Interviewer: How does a small protein grip a surface where hydrophobic patches lie scattered among serines, exposed backbone and charged side chains? That is the problem at this site on CutA, a bacterial divalent-cation tolerance protein.

The target sequence is: MFVAWTTTEHRADADRLARGAVEARLAACAQVEGPVTSHYHWEGKMTQTEEFRVCFKYLPGNASSLSAWIHRHHPYAVPEWIEVSAENVGEKYLSWAIANSTSLPFQQTKSP

The starting minibinder, with 66 residues in three helices, is: SIVADFLRAMREDGDTPRAIRNLEALIRLLQRALRRNSDREMRRIIRRQIRDSQAMLAAARAYAAQ

Predicted complex (target, then binder):
């Protein structure tokens, strides 16, 4: 099972990405948290901004589809996308994730 | 089709070797889950996902061989 994170400037965008990924069955779960304070260098300056973080939990087979979907729908030109493989997953949670990650059997999922 | 959609996403994502490894990992995970699940409906879902994932894997390997 994989876990990945991205951030957005507005909560509405974070909610849209989370909801859209779950509705498309690309992620079993997505969680929005924030606001968070982001610290980074930008154009030679130490910069501080407020962002909202989205955490996705998904099966390995959805990784390519989720990554492609997020990059198409993300409001940033260069979004944060950091993916990790879970070493262990609870048995009941994994079974639930498998049941909720099934693509529509015949139909192509709608793409923006 | 589910296979065509997967291949399109795989090509867009741009890392075919990783997509193949991820499908292999998924199939192993699903096979273990099938052995551990006694619920009839859940076993049916897992078996369908194994078949779909095997089809995607075969197609991804064929694409990589071109």

Designer: Its first helix lies along the target from Ser64 to Arg72, its second crosses target Pro60 and Leu94, and its third meets target Ile98. Every structure and outcome we discuss is a computed prediction, unverified by measurement.

Interviewer: Each candidate builds on the parent, the best design so far. What happens with L30Y in helix 2 and N37L in the following loop?

Designer: That candidate is predicted to bind much more weakly. In the parent, Leu30 rests against target Ile98 and Asn37 hydrogen-bonds to target Ser95; afterwards the binder cannot be placed reliably. Tyrosine may be too bulky, and leucine's side chain cannot hydrogen-bond, but their effects aren't separable.

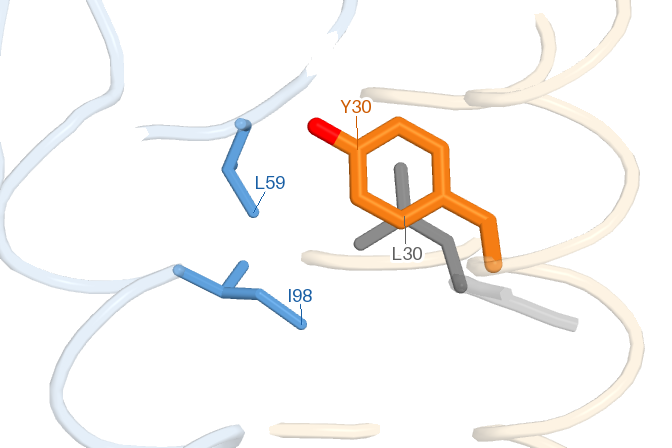
L30Y beside target Leu59 and Ile98, with the old side chain gray, the new one orange and target residues blue. The close-ups each come from a single predicted structure, whose polar contacts are dashed; the discussion ignores those that don't recur across predictions.

Interviewer: What about N22F, in helix 2?

Designer: It is expected to hurt badly. The binder's Asn22 nestles against target Phe2 and Pro60, and with phenylalanine no dependable binding arrangement emerges. Those neighbours look inviting for a ring, but there may be room only for something small.

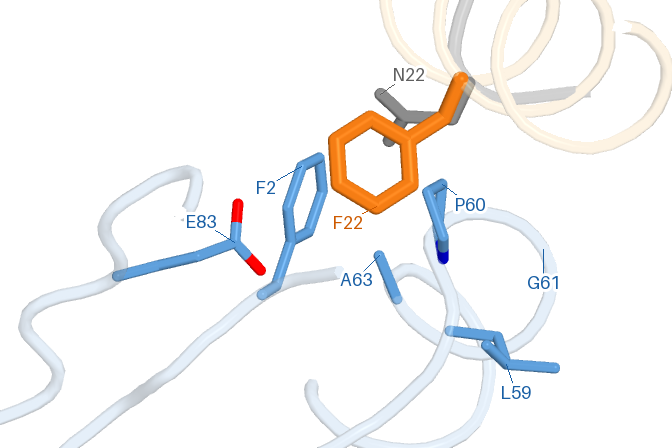
N22F overlaid on the parent's pose, near target Phe2, Pro60 and Glu83.

Interviewer: And M10T, in helix 1?

Designer: Weaker binding is predicted. Either residue only grazes target Ser64, yet the binder loses contacts elsewhere: Glu12 with target Ala68, Leu26 with target Gly61, and Asp13's hydrogen bond to target Ser67. Threonine, branched close to the backbone, may unsettle the helix.

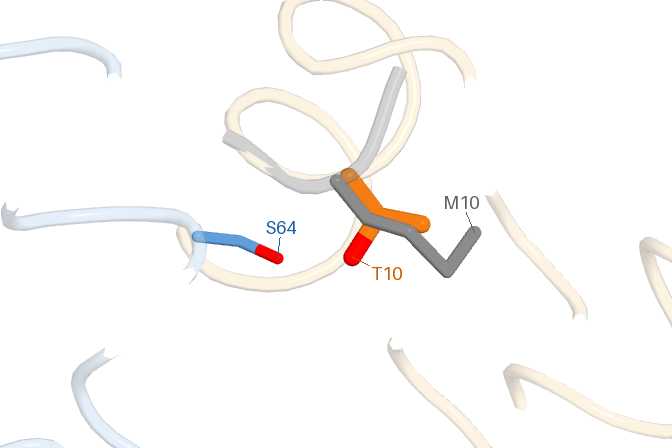
M10T near target Ser64.

Interviewer: Suppose D13T in helix 1 comes with N22L.

Designer: The pair is expected to hurt greatly, and the binder's placement becomes uncertain. The parent's Asp13 touches target Ser64 and hydrogen-bonds to Ser67, while its Asn22 sits by target Phe2 and Pro60. Disturbing either could be responsible.

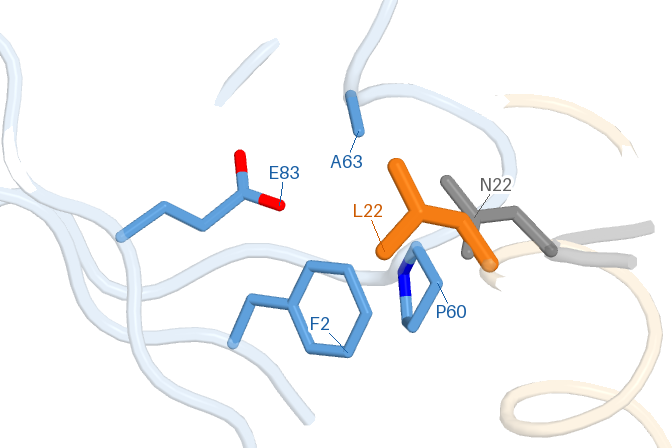
N22L among target Phe2, Pro60, Ala63 and Glu83.

Interviewer: How does I2V fare, at the start of helix 1?

Designer: Predicted binding is about the same. Neither side chain keeps steady contact with CutA. The binder's Arg48 gains a contact with target Leu104, without evident benefit, so the parent stays.

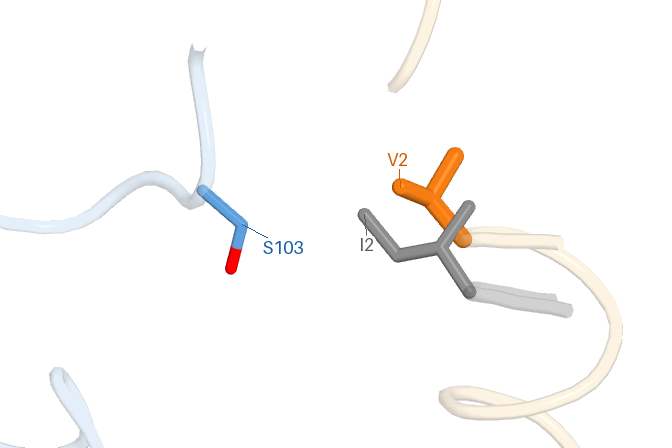
I2V with target Ser103.

Interviewer: What does D13L do?

Designer: This candidate is predicted to bind more weakly. Leucine lies against target Ser64 and Ala68 but gives up the hydrogen bond to Ser67. Binder Ala9, Glu12 and Leu29 also lose contacts, although Ala25 reaches target Pro60. Added nonpolar contact seems a poor trade for a polar partner to that serine.

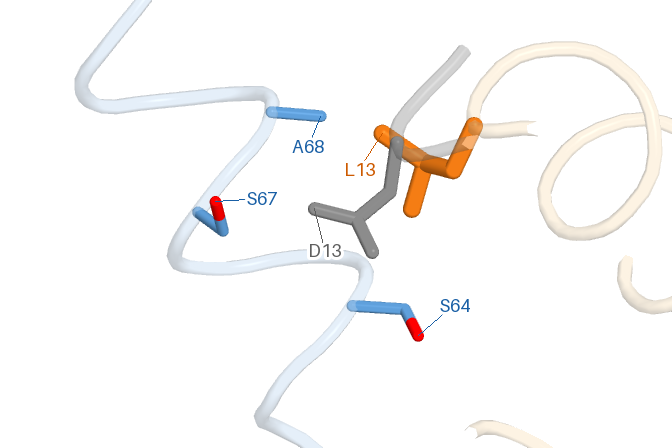
D13L beside target Ser64, Ser67 and Ala68.

Interviewer: And M42V, in helix 3?

Designer: It is expected to hurt. The binder's long, flexible Met42 reaches target Ser95, Ile98 and Ala99, whereas valine holds no lasting contact. It is probably too short to span the gap.

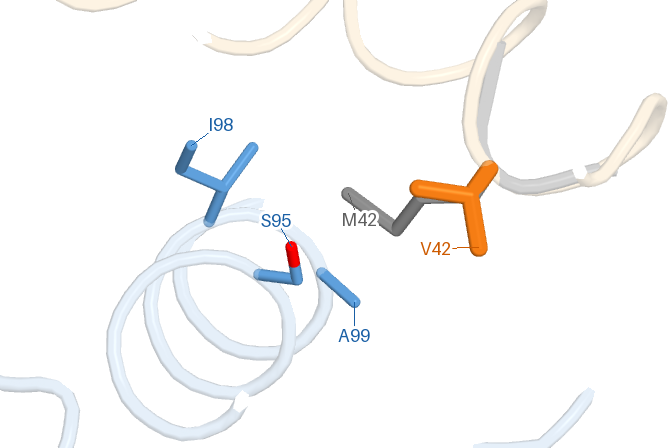
M42V opposite target Ser95, Ile98 and Ala99.

Interviewer: What comes of L30D?

Designer: Much weaker binding is predicted, with no trustworthy placement of the binder. Leucine gives target Ile98 a hydrophobic partner. Aspartate would probably have to shed water there with nothing to offset its charge.

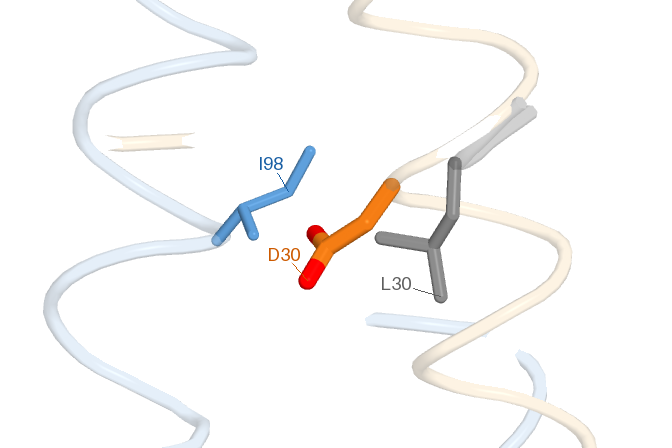
L30D next to target Ile98.

Interviewer: Take D5Q in helix 1 together with N22M.

Designer: They are expected to hurt severely, and the complex is no longer well defined. The parent's Asp5 has no regular partner on CutA, so suspicion falls on losing Asn22's fit against target Phe2 and Pro60. That agrees with N22F, though methionine isn't isolated here.

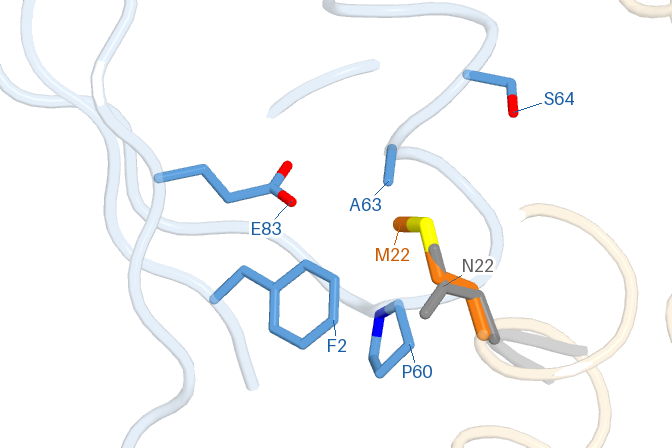
N22M overlaid on the parent's pose, near target Phe2, Pro60 and Ser64.

Interviewer: How about F6I, in helix 1?

Designer: That substitution is predicted to weaken binding. The binder's Phe6 brushes target Gly61 and Ser65; isoleucine brushes Pro105 instead. Contacts appear elsewhere with target Pro60 and Ser103, but helix 1 loses its salt bridge to target Arg72, its hydrogen bond to Ser67 and its packing against Ser65. The ring may help position that helix.

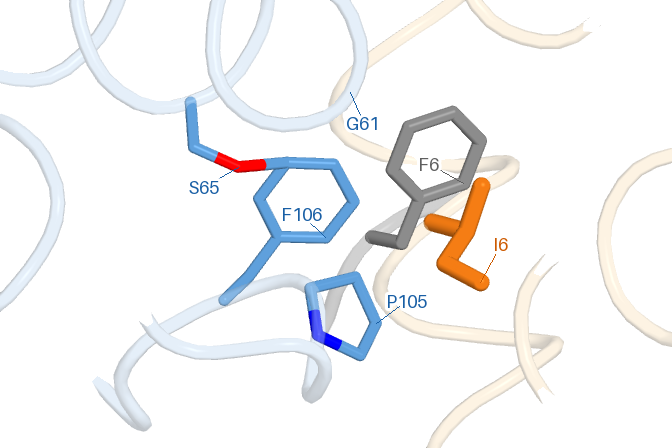
F6I with target Gly61, Ser65, Pro105 and Phe106.

Interviewer: And E12L, further along that helix?

Designer: It is expected to hurt. Leucine preserves the contact with target Ala68 but cannot replace glutamate's salt bridge to target Arg72, which suggests that the charge matters.

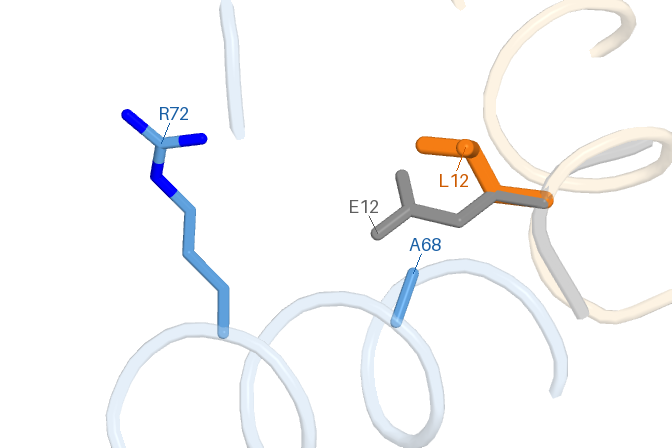
E12L beside target Ala68 and Arg72.

Interviewer: What happens with M56K, in helix 3?

Designer: This candidate is predicted to bind more tightly and becomes the parent. Neither residue steadily touches CutA, so the contacts don't explain the gain. Lysine may simply suit a position exposed to water.

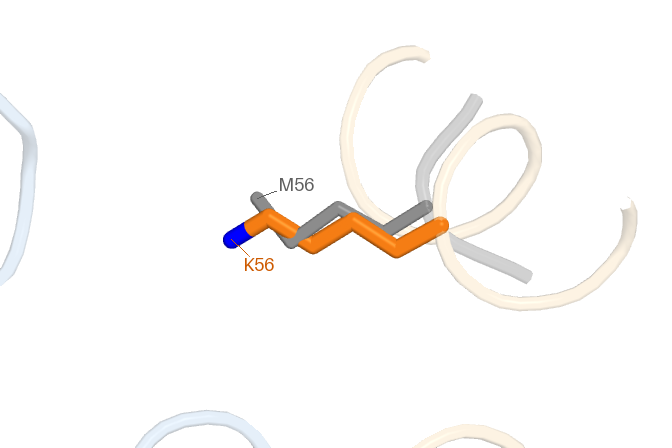
M56K, with no target residue close enough to be drawn.

Interviewer: With Lys56 in place, what do L26N and L29I do in helix 2?

Designer: Much tighter binding is predicted, and both carry forward. The parent's Leu26 touches target Leu59, Pro60 and Gly61. Asparagine lets go of Leu59, keeps the others and hydrogen-bonds to the backbone of Gly61, which glycine's lack of a side chain leaves accessible. At binder position 29, isoleucine retains target Leu94 and adds Pro60. Both changes plausibly improve the fit, but neither can take the credit alone.

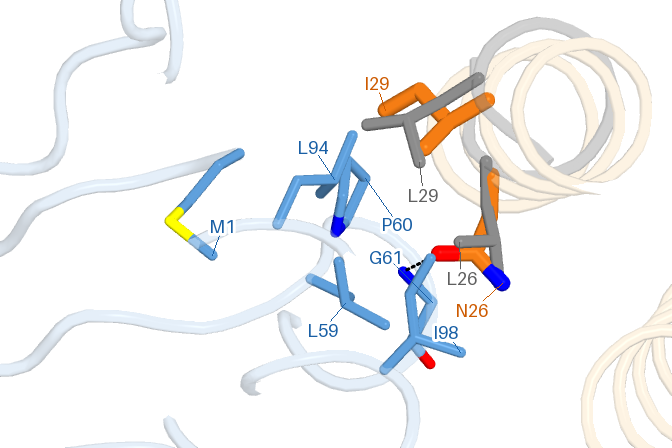
L26N and L29I around target Leu59, Pro60, Gly61 and Leu94.

Interviewer: On that parent, what about R18M with L23F, also in helix 2?

Designer: Together they are expected to hurt a great deal, leaving the binder without a convincing position. Methionine removes Arg18's salt bridge to target Glu83, while phenylalanine adds bulk where Leu23 only skims target Gly61. Lost charge, crowding or both could explain it.

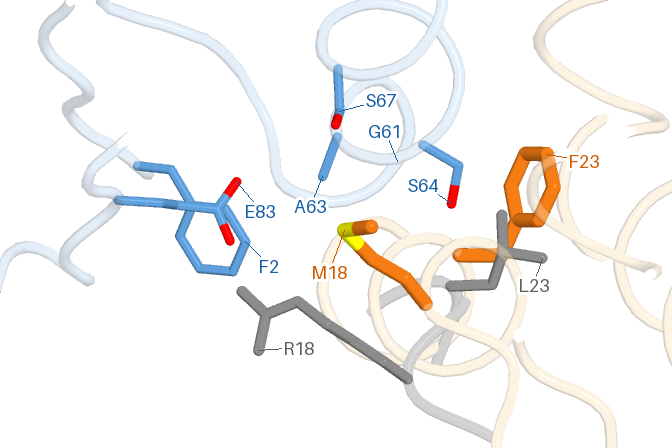
R18M and L23F overlaid on the parent's pose, near target Gly61, Ser64 and Glu83.

Interviewer: And N22M with A33I, on the same helix?

Designer: That candidate is predicted to bind far more weakly. The binder shifts, and its residue 22 leaves target Phe2 and Pro60 for glancing contact with Ala63 and Ser67. Its residue 33, already grazing target Ile98, adds only a light touch on Leu94. Replacing asparagine is again a suspect, though not the only change.

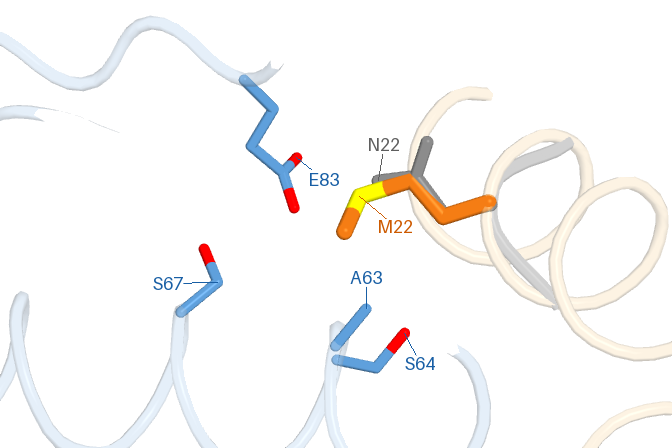
N22M near target Ala63, Ser64 and Ser67, with the parent overlaid on the new pose.

Interviewer: What do A19Q and R36Y do, toward opposite ends of helix 2?

Designer: They are expected to hurt substantially. Tyrosine lies against target Glu91 as arginine does, but without a complementary charge. Glutamine presses on target Ser64, which alanine hardly reaches. Binder Asp52 gains a hydrogen bond to target Ser103, but Ala9 and Asp13 lose their hold on target Ser64, Ser65 and Ser67. Glutamine may crowd helix 1 away, although either substitution could contribute.

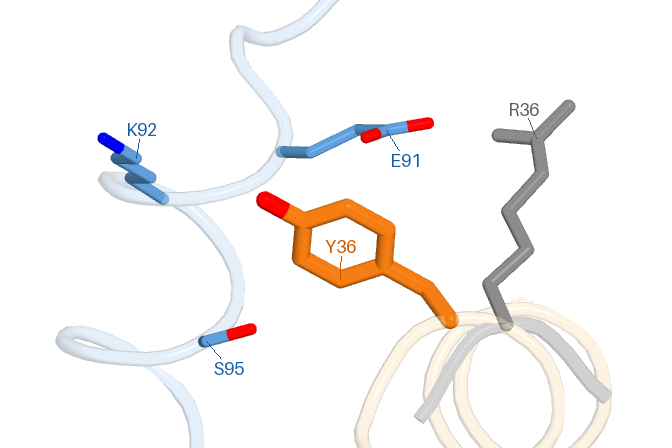
R36Y beside target Glu91, Lys92 and Ser95.

Interviewer: Which design comes out best overall?

Designer: The one carrying M56K, L26N and L29I. It is predicted to bind much more tightly than the starting design, with a confidently modelled interface.

Its sequence is: SIVADFLRAMREDGDTPRAIRNLEANIRILQRALRRNSDREMRRIIRRQIRDSQAKLAAARAYAAQ

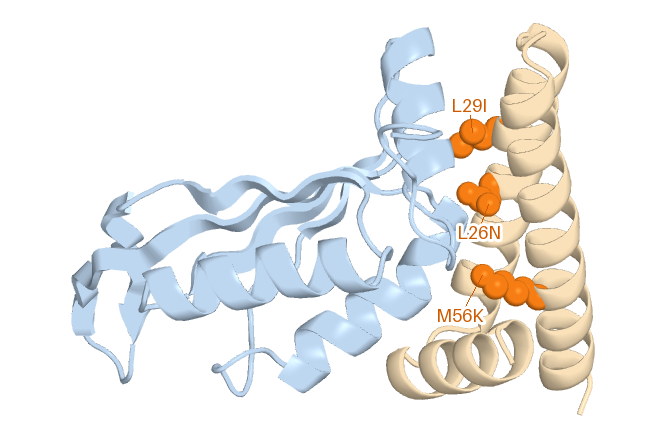
The final complex, with the target pale blue, the binder pale orange and side chains that differ from the start as orange spheres.

Interviewer: So what does this target want from a binder?

Designer: The predictions favor compact polar residues around target Pro60: Asn22, and Asn26 bonding to the target's Gly61 backbone, accompanied by hydrophobic Ile29. Around target Ile98 they favor nonpolar side chains of suitable reach, Leu30 and Met42, while the binder's Gln49 bonds to that isoleucine's backbone. They also favor keeping the polar pairs: binder Glu12 with target Arg72, Asp13 with target Ser67 and, less certainly, Arg18 with target Glu83. Outside the main contacts, they prefer the binder's Phe6, Met10 and Lys56.

They argue against large hydrophobic residues at binder position 22, a negative charge at 30, a short side chain at 42, and trading the acids at 12 and 13 for leucine. On this surface, matching size and polar partners appears to count for more than adding hydrophobic bulk.